Designing a minibinder against a DprA winged helix protein

Our target is a DprA winged helix domain-containing protein from Hydrogenophaga, or possibly one domain of it. The site is a largely helical surface with adjoining loops, where hydrophobic side chains mix with charged ones.

Here is the target: MLYTKTPQAWSTLPHPDVLGREAHTVILMANGRRSLRELSLLIGSDVTDLAFELCESGYLQPAAPAAQEQLLNE

And here is our starting binder, 77 residues long: SPAERRRYRAVIRLARESLRRVRKGRISRAEFILESIALRSLIGELAPGSARRVSREYARVKRAGRERGLGSFLDFL

Computed backbone of the complex, before any changes:
């Protein structure tokens, strides 16, 4: 599953203290091209549950299938 | 450690790919800035030796970005 930012995420980006450093960094990197495995590698811990929680809380959303295909082919 | 080495190589790859994509118009300048902010956060979590290595490579990426007209965005980093 690939994630991208919602409008709520964009408004939160200037305020890293609201969600904490790890969540803020995951949101920064969620661009519809990065798998949970790649995000976990960069962060240094498994972020699967965190990404799901951010999606349920309205900060992330699943990337659209056509956009995912375009981005993955870069 | 092997895990730390995999991580810092991924961070360096992120820096190089982010610049290449903004140069080619595949990501926006705003998206490039957000990735650069994430890079600073990721470098801060690395062991000191790894952080120094990645920081030197990131300085090269920033210099290349200034040559492509991204200097004002890089000043936030």
């Amino acid at each position: 599953m690939l994630y991208t930012k919602t409008p709520q995420a964009w408004s939160t980006l200037p305020h890293p203290d609201v969600l904490g450093r790890e969540a803020h960094t995951v949101i920064l990197m969620a661009n519809g091209r990065r798998s949970l495995r790649e995000l976990s590698l960069l962060i240094g811990s498994d972020v699967t549950d965190l990404a799901f929680e951010l999606c349920e809380s309205g900060y992330l959303q699943p990337a659209a299938p056509a956009a995912q295909e375009q981005l993955l082919n870069e | 450690s092997p895990a730390e080495r995999r991580r810092y190589r991924a961070v360096i790859r992120l820096a190089r790919e982010s610049l290449r994509r903004v140069r080619k118009g595949r990501i926006s300048r705003a998206e490039f800035i957000l990735e650069s902010i994430a890079l600073r956060s990721l470098i801060g979590e690395l062991a000191p030796g790894s952080a120094r290595r990645v920081s030197r490579e990131y300085a090269r990426v920033k210099r290349a970005g200034r040559e492509r007209g991204l200097g004002s965005f890089l000043d936030f980093l």

At the outset, binder A38, in helix 2, rests against target L28 and M29. Every structure and binding outcome here is computed, and none is measured. At each step, a script makes one or more swaps in the current lead, the best design so far.

1. Swapping in R6E, R21E and E45Q leaves us with a much stronger predicted binder. None of these positions had a steady contact before. Now binder E6 grazes target L41, E21 grazes target R33, and Q45 grazes target R21, T25 and I43. The pose shifts, bringing binder A10 and L14, in helix 1, onto target L42 and M29. We cannot credit any single swap, and all three go forward.

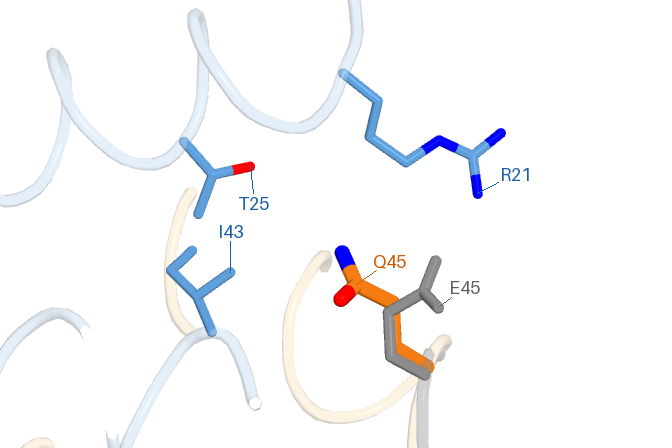
E45Q, with the old side chain in gray, the new in orange, and target R21, T25 and I43 in blue. Throughout, dashed lines are the polar contacts of just the one model drawn; the text goes by what most predictions agree on, which may be fewer bonds.

2. Set against the current lead, L34A is superior in predicted binding. In helix 2, the leucine touched target K5, W10, L13 and L28, and alanine keeps only L28. Some contacts fade elsewhere, but binder E31 gains a salt bridge to target K5, and binder E35 a hydrogen bond to target N31. Perhaps the smaller side chain lets its polar neighbours settle closer. We keep it.

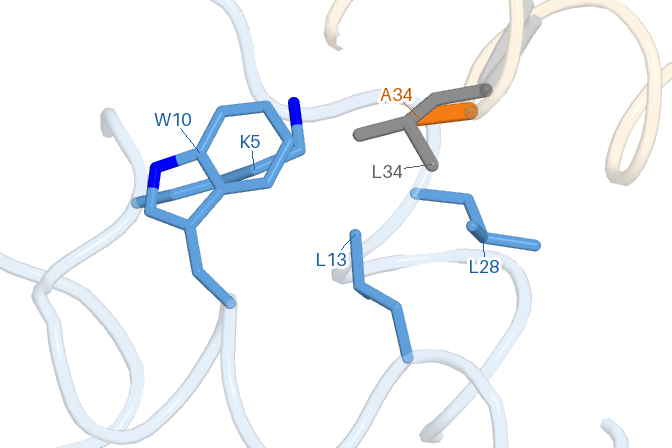
L34A beside target K5, W10, L13 and L28.

3. Swap in R26E, E31D and E57Q, and the binder ends up weaker in the prediction. The binder's loop residue 26 gains a salt bridge to target R33, D31 keeps the bridge to target K5, and position 57 still has no partner. However, binder R13, E17 and E35 lose polar links to target E38, R34 and N31, which may outweigh the gains. The current lead stays.

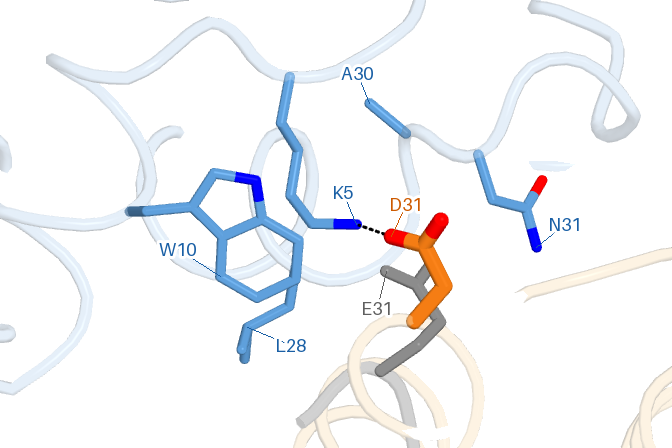
E31D with target K5, W10, L28 and N31.

4. The predicted binding call for V11I, E31M and L42F is a large loss. Methionine cannot keep the salt bridge to target K5. Binder F42 touches more than the leucine did, adding target R21 and I43, while position 11 still only brushes target L42. Lost charge or added bulk could be responsible, and we keep none of these.

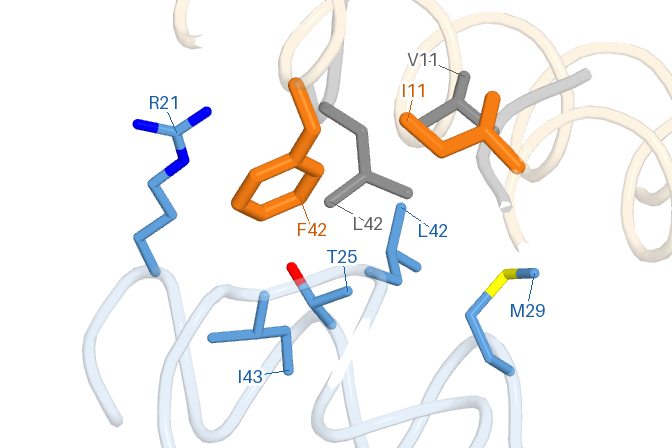
L42F and V11I with target R21, T25, M29, L42 and I43.

5. The F73G form is expected to grip the target less tightly. Neither residue, in helix 4, makes a steady target contact, though binder E17 loses its salt bridge to target R34. Glycine may loosen the binder's own fold, so we retain phenylalanine.

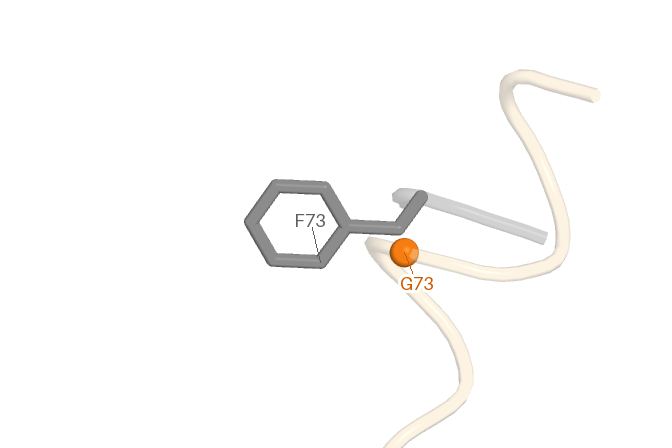
F73G, with no target residue near enough to draw.

6. With E6R, L14Y and S50T, the design is predicted to bind far less readily. In helix 1, the tyrosine reaches beyond target L42 to M29 and R34, while the other two positions gain nothing. Salt bridges to target K5 and R34 disappear, and binder A34 leaves target L28. The larger ring may disturb the fit. We discard the set.

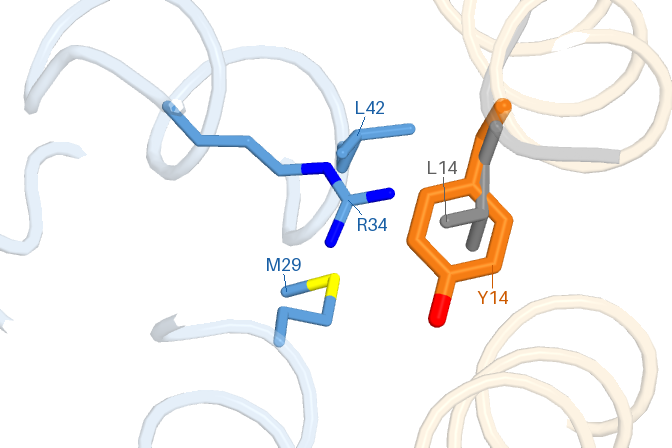
L14Y with target M29, R34 and L42.

7. Swapping in E31D, G44E and V54A gives a stronger predicted binder. The shorter D31 holds on to target K5 and W10 and adds N31. Binder E21 now bridges to target R34 in place of binder E17, while positions 44 and 54 remain without steady contacts. We saw much the same pattern in step 3, so the accompanying swaps probably separate the two outcomes. This becomes the current lead.

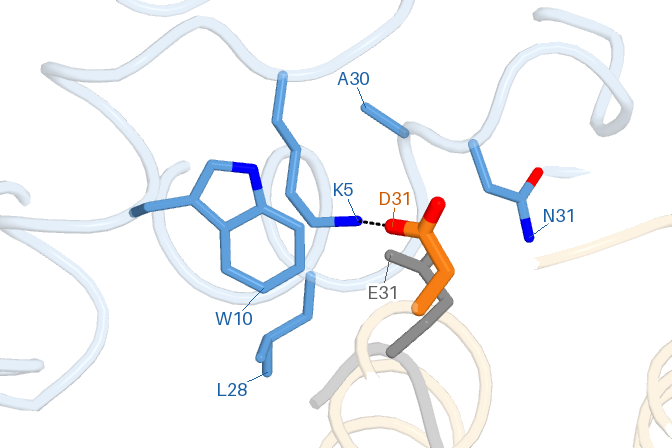
E31D among target K5, W10, L28, A30 and N31.

8. Set against the current lead, E35A is far inferior in computed binding. The glutamate, in helix 2, made a hydrogen bond to target N31 and a salt bridge to target R34. Alanine can make neither, and the binder can no longer be placed reliably. This acid looks like an anchor, and it stays.

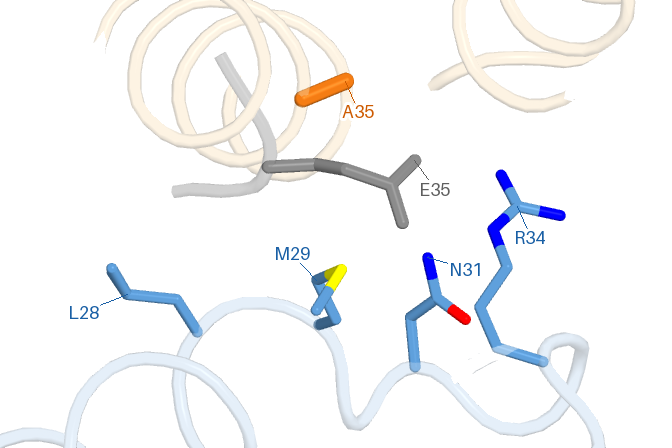
E35A, laid onto the earlier design's pose, with target L28, M29, N31 and R34.

9. Swap in R20A, L39T and E67R, and predicted binding ends up weaker. None of these positions steadily touches the target, before or after. Binder E17 comes close to the like-charged target E38, but otherwise the contacts explain little. We keep the current lead.

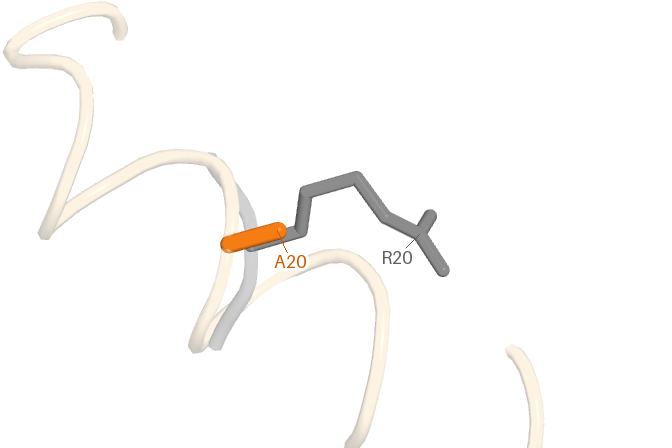
R20A, with no target residue close enough to show.

10. For E6F, A34L and E35L, the computed binding call is a large loss. The old residues touched target L41, L28, N31 and R34, and the variant has no dependable pose. That fits steps 2 and 8, since bulk returns to binder position 34 and the acid leaves 35, but we cannot apportion the damage. All three are dropped.

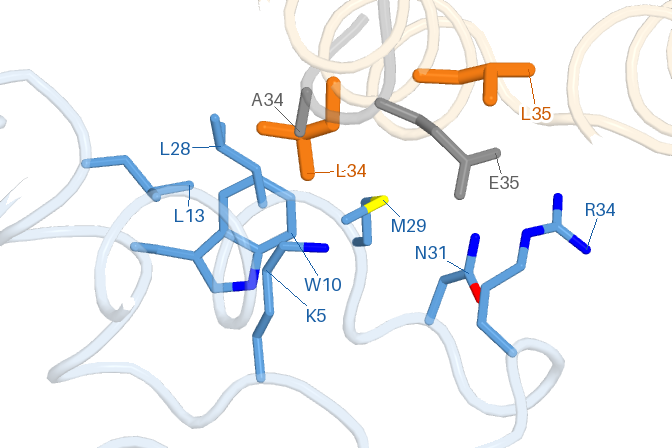
A34L and E35L, laid onto the earlier design's pose, with target W10, L28, N31 and R34.

11. The form with V11T, L14F and I33E is modelled to grip far less tightly. Binder F14 adds target M29, E38 and L39 to the leucine's contacts, and position 33 still has none. Yet T11 only skims target L42, and binder E6 and A10 lose their packing around target L41 and L42. The ring's gains may come at the expense of the start of helix 1. We move on without them.

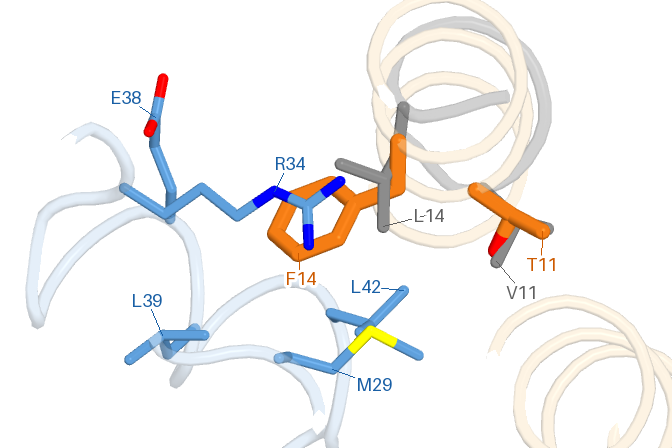
L14F and V11T with target M29, R34, E38, L39 and L42.

12. Given R7I, E17W and Q45Y, the design is expected to bind much less readily. Binder R7 made hydrogen bonds to the backbone of target L42 and I43, E17 brushed target R34, and Q45 lay against target R21. Now no trustworthy pose emerges. Isoleucine's side chain cannot donate hydrogen bonds, which is one plausible cause. The current lead stands.

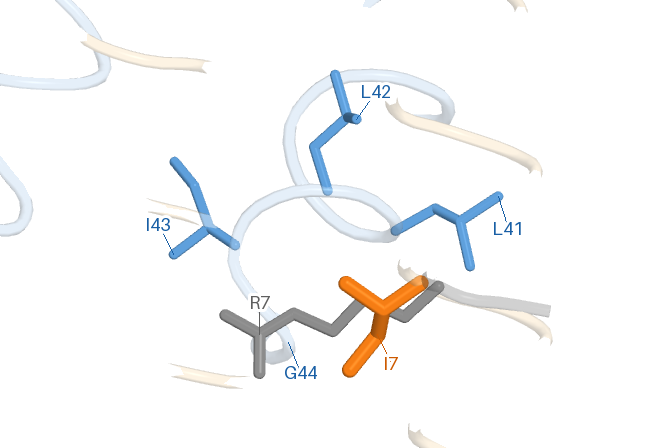
R7I, laid onto the earlier design's pose, with target L41, L42, I43 and G44.

13. Swapping in E21F, I27N and A34L leaves a much weaker predicted binder. Binder position 21 loses its salt bridges to target R33 and R34, and loop position 27 lets go of target N31 and R33. Binder L34 regains its old contacts while D31 loses the bridge to target K5, again suggesting that leucine obstructs that pairing. Nothing carries forward.

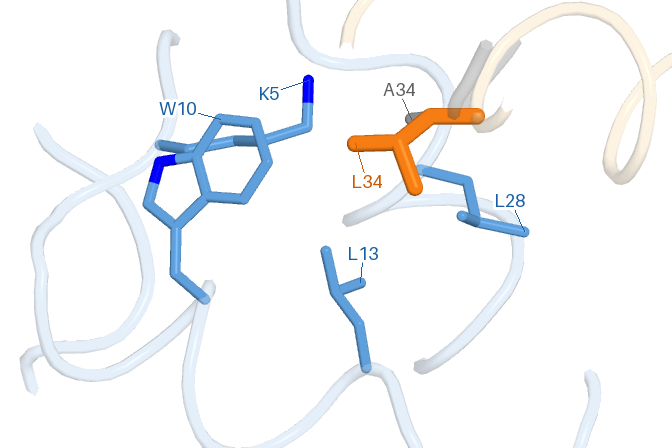
A34L beside target K5, W10, L13 and L28.

14. Compared with the current lead, the E6M, E21T and R26H variant is far inferior in predicted binding. Binder E21 paired with target R33 and R34, and binder R26 with target E74, but neither replacement holds a steady contact. Binder M6 merely grazes target L41. Losing those charge pairs is a likely cost, and we pass on the set.

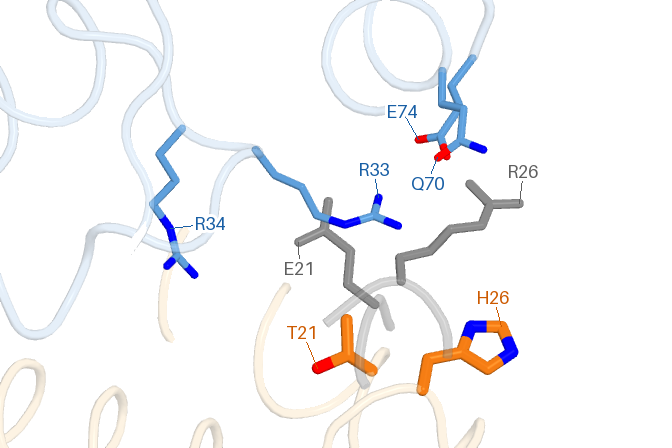
E21T and R26H with target R33, R34, Q70 and E74.

15. Swap in E21D, D31L and S41E, and the modelled binder ends up far weaker. The pose shifts, so binder D21 pairs with target R21 instead of R33 and R34. Binder L31 leaves target K5, W10 and N31 for R21 and T25, while binder position 41 moves from that pair to a salt bridge with target R34. The new partners apparently cannot replace the old, so the current lead stays.

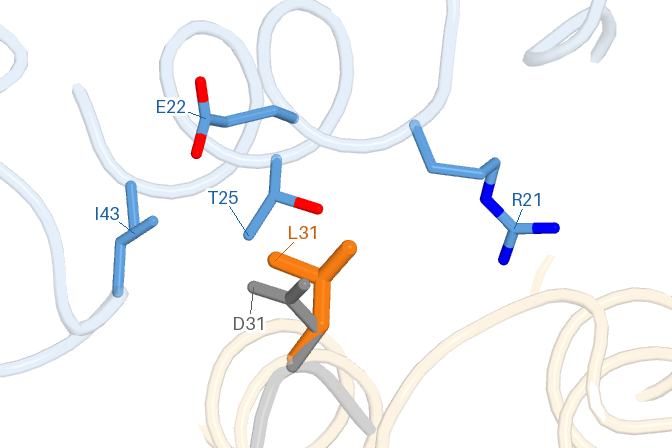
D31L, with the old binder laid onto the new pose, near target R21, E22, T25 and I43.

16. The predicted binding call for V11T alone is a loss. Valine sat against target L42, whereas threonine hardly reaches it, and binder L14 loses that contact too. The two side chains are similar in size, so the hydroxyl probably suits this greasy patch poorly. We keep valine.

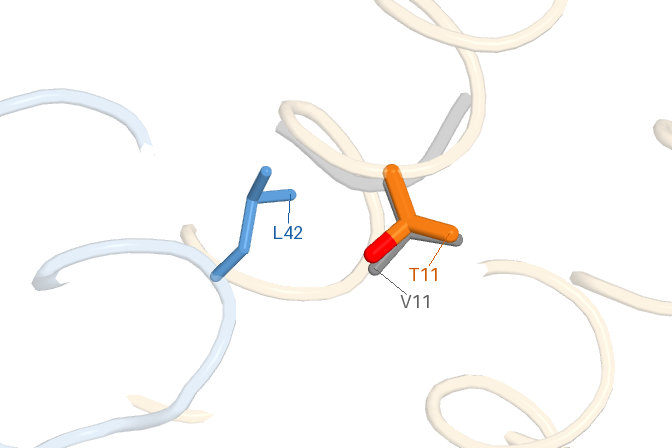
V11T beside target L42.

17. The L42N form is predicted to grip much less tightly. This binder leucine, in helix 2, nestled among target T25, M29, L42 and I43. Asparagine makes hydrogen bonds to target R21 and T25 but packs against target L42 alone. Those bonds seem a poor trade for hydrophobic contact, and leucine stays.

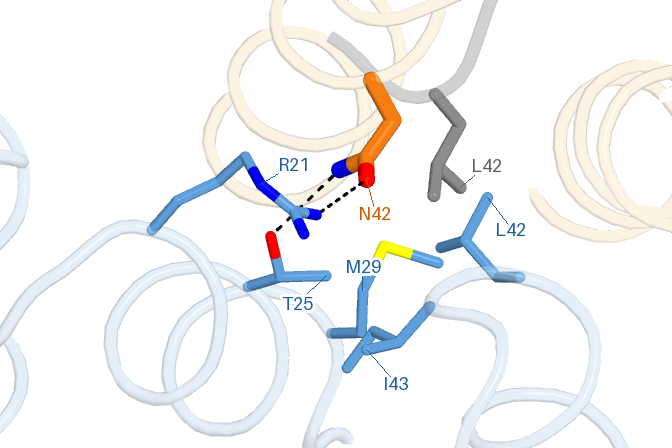
L42N among target R21, T25, M29, L42 and I43.

18. With E35V, the design is computed to bind far less readily. Valine loses the hydrogen bond to target N31 and only brushes target R34, which also loses its salt bridge to binder E21. As with alanine, the missing carboxylate is the likely reason. We keep glutamate.

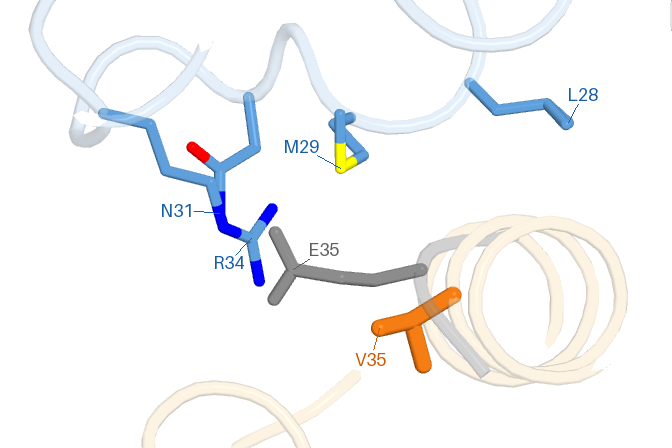
E35V with target L28, M29, N31 and R34.

So our best design comes from step 7. It carries R6E, R21E, E31D, L34A, G44E, E45Q and V54A, and it is predicted to bind far better than the start, with a confidently modelled interface.

Here is its sequence: SPAERERYRAVIRLARESLREVRKGRISRADFIAESIALRSLIEQLAPGSARRASREYARVKRAGRERGLGSFLDFL

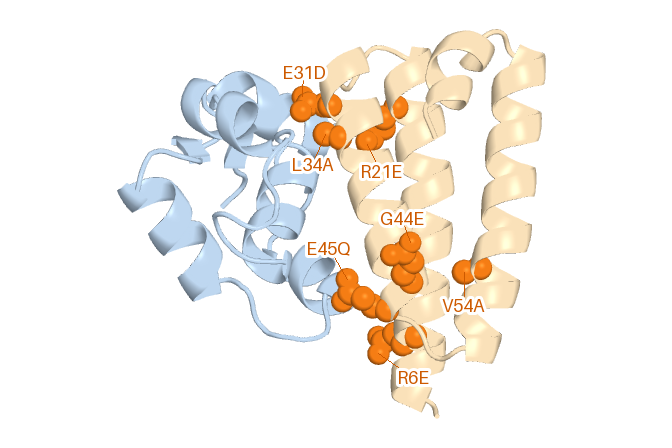
The whole final complex, with the target in pale blue, the binder in pale orange, and side chains that differ from the start as orange spheres.

What, then, does this target want? The predictions favor acids facing its basic side chains. The clearest case is binder E35, which meets target N31 and R34. Binder D31 pairs with target K5, and binder E21 with target R33 and R34, though those positions change only alongside others. With the same caution, the predictions favor keeping binder R7 against the target's backbone, and binder R26 and I27 against the target's loop around R33.

They also favor modest hydrophobic side chains: binder V11, L14 and L42 around target L42, and a small A34 beside binder I37 and A38 over target L28. They argue against polar swaps at binder positions 11 and 42, leucine at 34, losing the acid at 35 and, less certainly, aromatic rings at 14. On this surface, a side chain that touches more of the target does not necessarily improve predicted binding.